Target, a winged helix-turn-helix transcriptional regulator from Eubacteriales: MTQKNDFYDENAELLKALSNPTRLKIICLLSENKCNVVSIETSLGIKQSNISRQLFVLKSAGIVKGEREGNEIFYEIINEKVIRLVNCLEN

Starting nanobody, numbered sequentially along its chain: QVQLVESGGGLVRTGGSLRLSCAASGSISRMGAVKWYRQAPGLQREWIATIRNRFKPIYASSVEGRFTGSRENEETVYLYLNNLEPEDTAVYYCEVFSIETHERYWGQGTQVTVSS

The two are predicted to dock like this:
Amino acid sequence: MTQKNDFYDENAELLKALSNPTRLKIICLLSENKCNVVSIETSLGIKQSNISRQLFVLKSAGIVKGEREGNEIFYEIINEKVIRLVNCLEN
Amino acid sequence: QVQLVESGGGLVRTGGSLRLSCAASGSISRMGAVKWYRQAPGLQREWIATIRNRFKPIYASSVEGRFTGSRENEETVYLYLNNLEPEDTAVYYCEVFSIETHERYWGQGTQVTVSS
């Protein structure tokens, strides 16, 4: 539950993290299923180095997390508000 | 070859219930997000529900509280339609994101008809 005083700061930072076309593409893809960097590159046609930088921004904003599965790291959305925002943008 | 099959439509009276299913056939072995749409005669296709892995389903306000989506397994999703009204009469479609191909696929639709 978000405190009123923190509401604006936290959501402004959330919105800043989403206000980038590449990060939006990554978020929309991750809303469909968790992905590793190679799969994101293949699906979006964006270089892995760029994807890694954008995932760092999203992770720092508390939107995604990475989990190691074998020799790879899979990223998934952990913020339910972001899922609802994606749904609003798509529908 | 990938095919999506909606089923479970039919004719019911007002207040009745139906269970629709969206099942993958062919080479889809894992479904990501599943979206349900409907289209009544003469109207535009309307989004009604999204069922994602690891998140609560999201519903359009027109059906929230009456329709419930659930994932049976990686190849099948259900949409339970409860307390149906004549205004729910439409062809119901599912759209599925394929985890394998990262493409979206549509089914052919299943007819739901609600009589007074």
């Amino acid at each position: 539950m978000t405190q009123k005083n923190d509401f604006y700061d936290e959501n402004a930072e959330l919105l800043k993290a989403l206000s980038n076309p590449t990060r939006l593409k990554i978020i929309c893809l991750l809303s469909e299923n968790k992905c590793n960097v190679v799969s994101i590159e293949t699906s979006l046609g964006i270089k892995q180095s760029n994807i890694s930088r954008q995932l760092f921004v999203l992770k720092s904003a508390g939107i995604v997390k990475g989990e190691r599965e074998g020799n790879e790291i899979f990223y998934e959305i952990i913020n339910e508000k972001v899922i609802r925002l994606v749904n609003c943008l798509e529908n | 070859q990938v095919q999506l099959v909606e089923s479970g439509g039919g004719l019911v009276r007002t207040g009745g219930s139906l269970r629709l299913s969206c099942a993958a056939s062919g080479s889809i072995s894992r479904m990501g997000a599943v979206k349900w749409y409907r289209q009544a005669p003469g109207l535009q296709r309307e989004w009604i529900a999204t069922i994602r892995n690891r998140f609560k389903p999201i519903y359009a306000s027109s059906v929230e509280g009456r329709f419930t989506g659930s994932r049976e397994n990686e190849e099948t999703v259900y949409l339970y339609l409860n307390n149906l009204e004549p205004e729910d009469t439409a062809v119901y479609y599912c759209e599925v994101f394929s985890i394998e191909t990262h493409e979206r696929y549509w089914g052919q639709g299943t007819q739901v008809t609600v009589s007074s």

The site is mostly helical. The binder's CDR2 lies against target S31, I83 and N87, its CDR3 reaches L29 and S43, and its basic side chains pair with target E32, E76 and E90. All structures and binding changes here are computed, not measured. Each mutant is made from and compared with the template, the best design so far.

What does I58T do in the binder's CDR2?

Result: It is expected to reduce affinity. I58 packs against target R84 and N87. Threonine hydrogen-bonds to N87 but no longer reaches R84, and binder A33 loses its backbone hydrogen bond with target E32. The new bond apparently does not cover these losses.

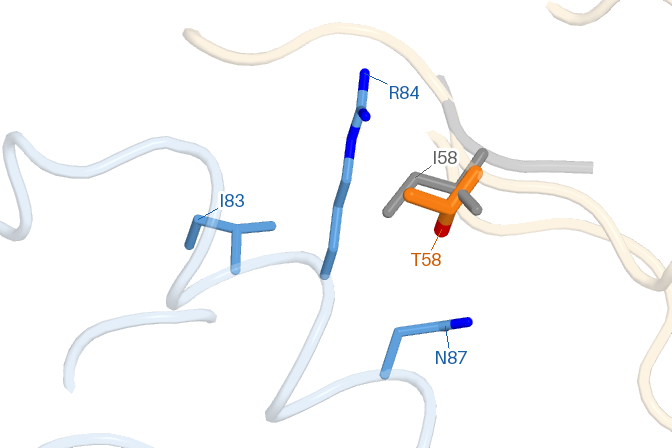
I58T near target I83, R84 and N87, with the old side chain gray, the new one orange and target residues blue. In every panel, a dashed line is a polar contact in that particular model; the discussion ignores those that don't recur across predictions.

How does R104K, in CDR3, compare with the template?

Result: The edit is predicted to be neutral. Lysine keeps the salt bridge to target E32, suggesting that either positive side chain serves here.

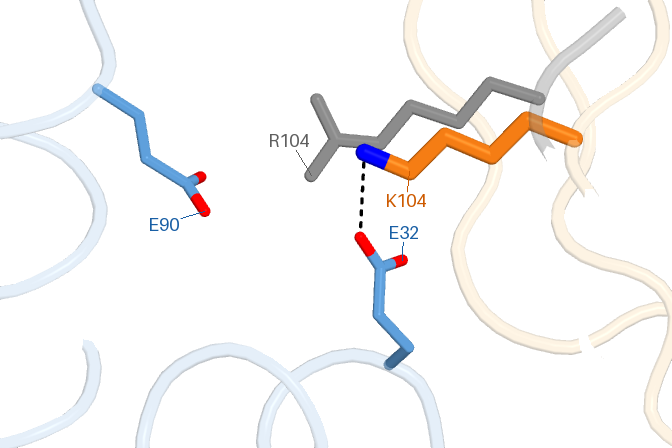
R104K with target E32 and E90.

What happens when A33M in CDR1 accompanies I58L?

Result: The mutant underperforms in silico. Leucine preserves the packing on target R84 and N87. Methionine still touches target E32, but the backbone hydrogen bond is gone, as is binder F97's contact with target L29. Extra bulk may disturb the fit, though neither edit is tested alone.

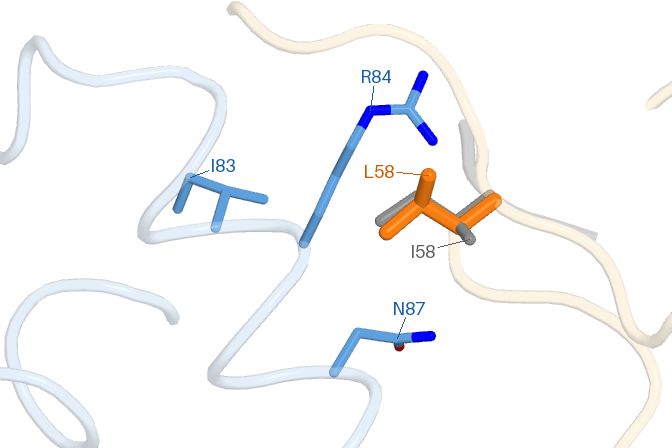
I58L beside target I83, R84 and N87.

How does the pair I58T/R104H fare?

Result: Predicted affinity is far lower, and no reliable binding pose emerges. Histidine is shorter than arginine and mostly uncharged, so it may fail to pair with target E32, compounding the cost of I58T.

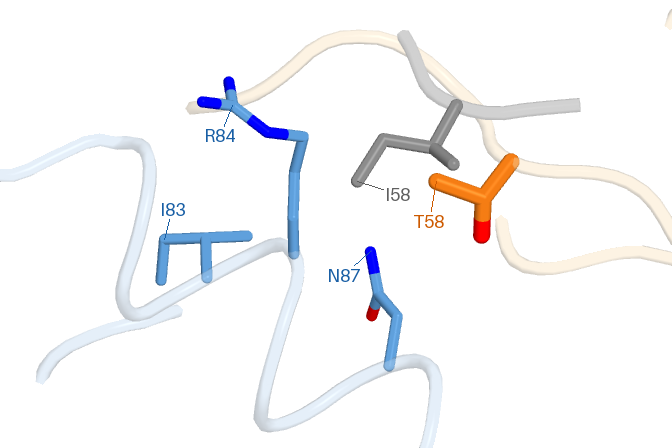
I58T with target I83, R84 and N87.

What is the effect of R52L in CDR2?

Result: It is predicted to destabilize the complex. Arginine hydrogen-bonds to the backbone of target S31, packs on S31 and I83, and forms a salt bridge with E90. Leucine can make neither polar interaction and only grazes I83.

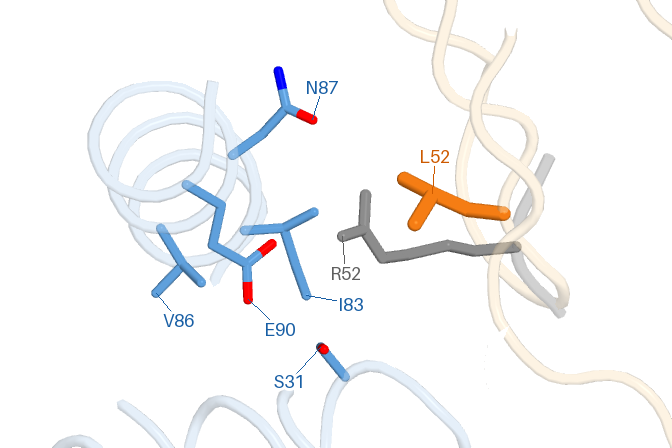
R52L among target S31, I83, V86, N87 and E90.

What does H102F change in CDR3?

Result: This edit is expected to enhance affinity, and it enters the template. Histidine lies against target S39 and S43, hydrogen-bonding to the latter. Phenylalanine instead settles against K25, C28, L29 and L44. Covering this largely nonpolar patch probably outweighs the lost bond.

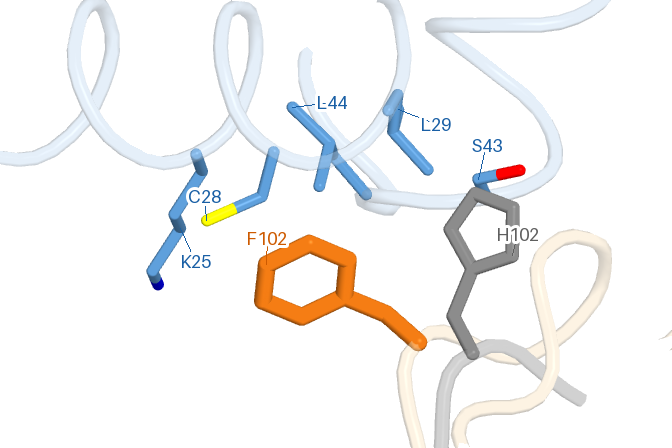
H102F with target K25, C28, L29, S43 and L44, the old binder laid onto the new pose.

With F102 in place, what does T50Q do in CDR2?

Result: It is predicted to be strongly deleterious. T50 hydrogen-bonds to target N87, whereas the longer glutamine only brushes N87, E90 and N91. The binder shifts, and its R52 loses a salt bridge to target E32. Glutamine seems unable to place its amide usefully in these surroundings.

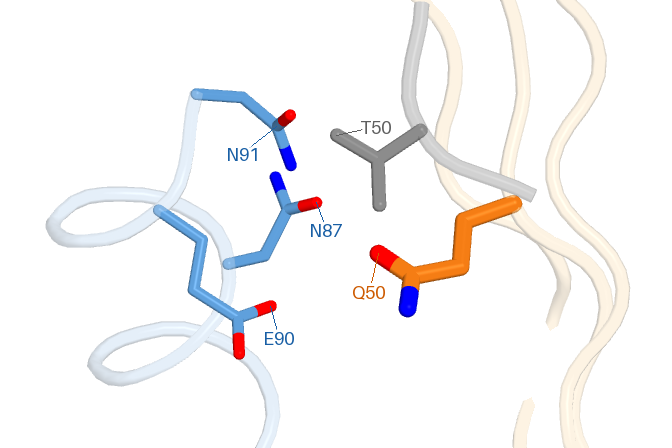
T50Q near target N87, E90 and N91.

How does T101V, in CDR3, affect the complex?

Result: Predicted affinity is essentially unchanged, so T101 stays. Both side chains make only glancing contact with target S43, leaving the hydroxyl little apparent role.

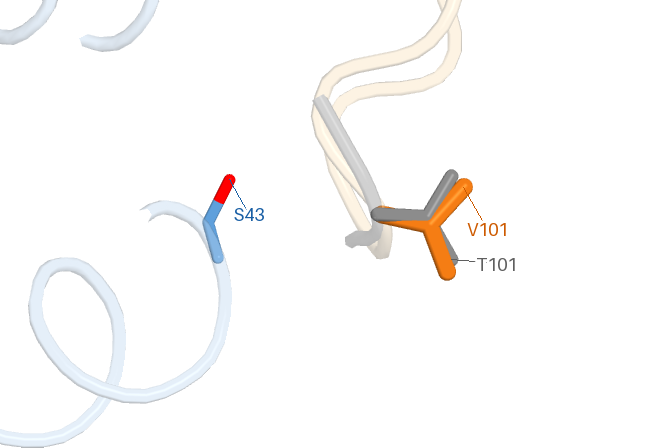
T101V beside target S43.

What does the combination T50Q/I58T do?

Result: It outperforms the template in silico, and both edits join F102. Q50 now hydrogen-bonds to target E90 and N91, while T58 largely gives up isoleucine's packing on N87. Binder R52 takes over hydrogen bonding to N87, and binder N53 gains a bond to the backbone of target E32.

Each edit underperformed alone, although I58T was tested before F102 arrived. Perhaps the smaller residue at 58 permits a fit in which glutamine reaches its partners.

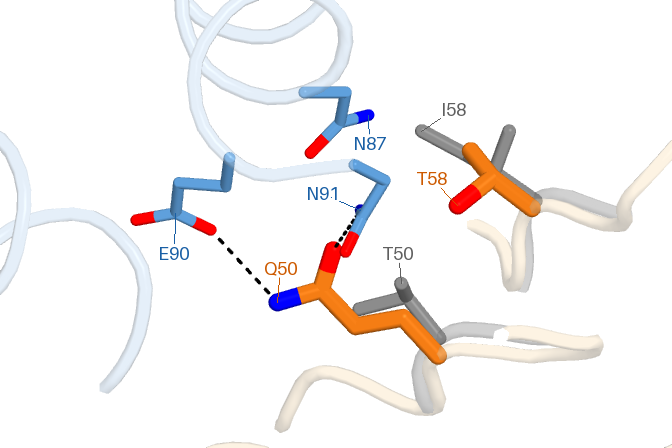
T50Q/I58T with target N87, E90 and N91.

On this template, how does R52Y perform?

Result: A large drop in affinity is expected. R52 now forms salt bridges with target E32 and E90 and hydrogen-bonds to N87. Uncharged tyrosine merely packs on I83, the pose moves, and binder Q50 loses its bond to E90. A ring appears to be a poor substitute between these acidic residues.

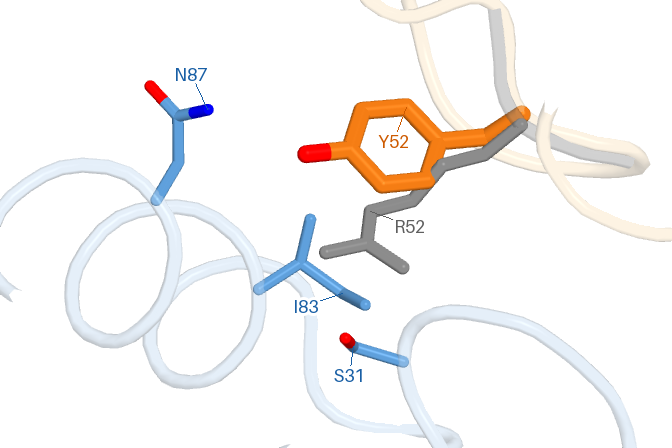
R52Y with target S31, I83 and N87, the old binder laid onto the new pose.

What follows from F55K in CDR2 together with E100T in CDR3?

Result: The pair is predicted to destabilize the complex greatly, leaving no dependable pose. F55 packs on target S31 and I83, while E100 hardly meets T42 and S43. Replacing the nonpolar ring with a charge is the likelier cause, but the edits are not separated.

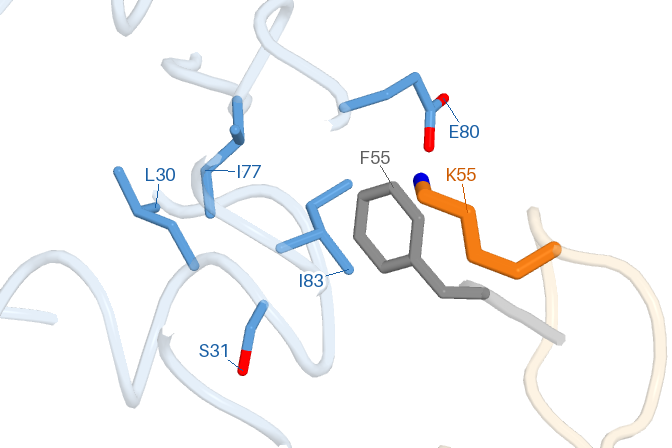
F55K near target L30, S31, I77, E80 and I83.

How does R52N/R54N, within CDR2, compare?

Result: It underperforms by a wide margin in silico, with no trustworthy pose. R54 lies along target S31 to K34 and forms a salt bridge with E76, while R52 pairs with E32 and E90. Short, neutral asparagines cannot make those salt bridges, though each edit's share is unknown.

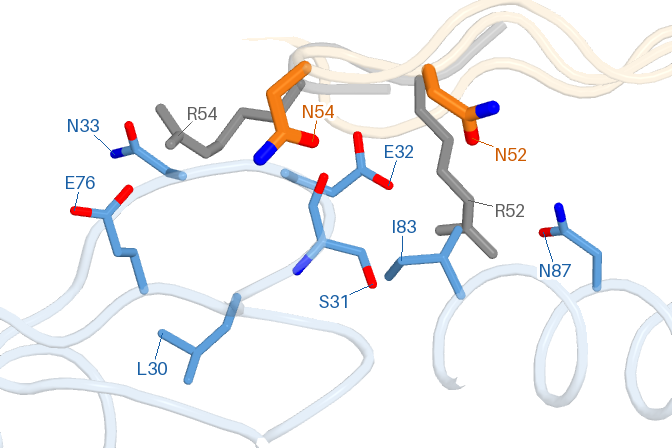
R52N/R54N laid onto the template's pose, near target S31, E32, E76 and N87.

What does N53S do in the same loop?

Result: Predicted affinity falls sharply, and the binder cannot be placed with confidence. N53 packs on target E32 and hydrogen-bonds with it, both through its own backbone and to that of E32. Serine may be too short to sustain this arrangement.

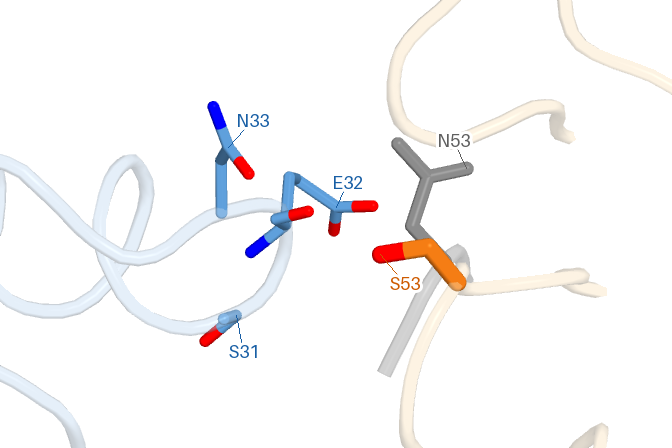
N53S laid onto the template's pose, near target S31, E32 and N33.

And what about N53T?

Result: This too is predicted to be strongly deleterious. Threonine scarcely contacts target E32 and N33, the pose shifts, and binder A33 loses its hydrogen bond to E32. Both hydroxyl substitutions suggest that asparagine's reach and amide matter.

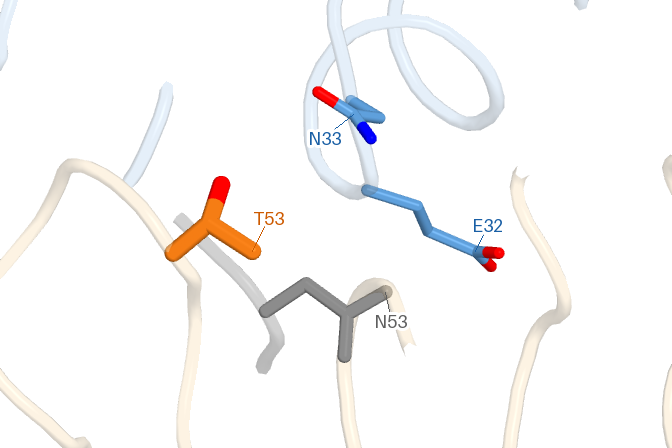
N53T beside target E32 and N33.

What is the effect of F55Y?

Result: It is expected to reduce affinity greatly. Tyrosine keeps the packing on target S31 and I83 and adds a hydrogen bond to the backbone of I77. However, binder Q50 loses its bond to E90, R52 stops packing on S31 and E32, and R54 comes near the like-charged target K34. Accommodating the hydroxyl may disturb the whole loop.

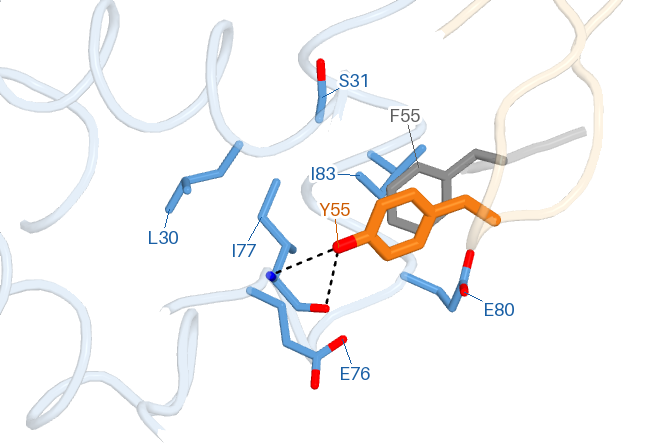
F55Y with target S31, I77, E80 and I83.

How does K35R in CDR1 fare together with R52K?

Result: Predicted affinity is much lower, and no credible pose is found. In the template, K35 hydrogen-bonds to target N91, and R52 links E32, N87 and E90. Both edits keep their charge, so shape and hydrogen-bond geometry probably matter, though either could be responsible.

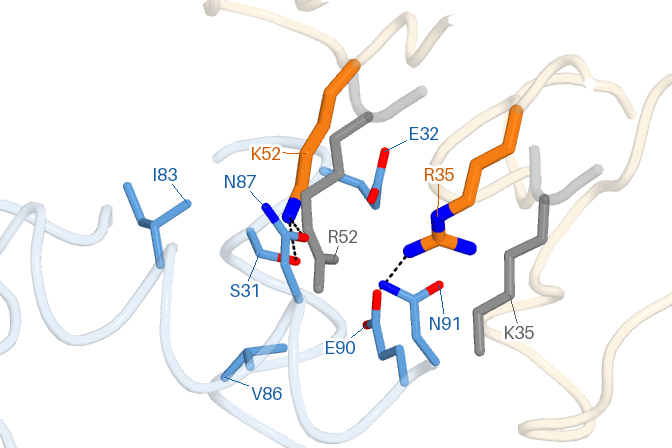
K35R/R52K near target E32, N87, E90 and N91.

The best design carries T50Q/I58T/H102F. Its predicted affinity is far higher than that of the starting nanobody, with moderate confidence in the modelled interface.

Final sequence: QVQLVESGGGLVRTGGSLRLSCAASGSISRMGAVKWYRQAPGLQREWIAQIRNRFKPTYASSVEGRFTGSRENEETVYLYLNNLEPEDTAVYYCEVFSIETFERYWGQGTQVTVSS

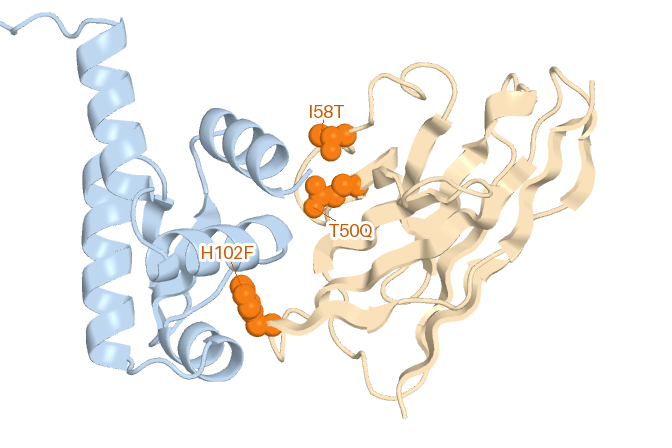
The final complex, with the target pale blue, the binder pale orange and the changed side chains as orange spheres.

For this target, the predictions favor a polar CDR2 network flanked by nonpolar packing. The binder's R52 spans target E32, N87 and E90, its N53 holds E32, and its R54 reaches E76. Glutamine at binder position 50 suits target E90 and N91, but only with threonine at 58 among the mutants tried. Phenylalanine is favored at binder position 102, against target K25, C28, L29 and L44, and at 55, against S31 and I83. Binder position 101 tolerates valine, and 104 tolerates lysine.

The predictions argue against replacing R52, shortening N53, adding a hydroxyl to F55, or introducing T50Q or I58T alone. A new hydrogen bond is no assurance of higher predicted affinity when neighboring contacts are lost.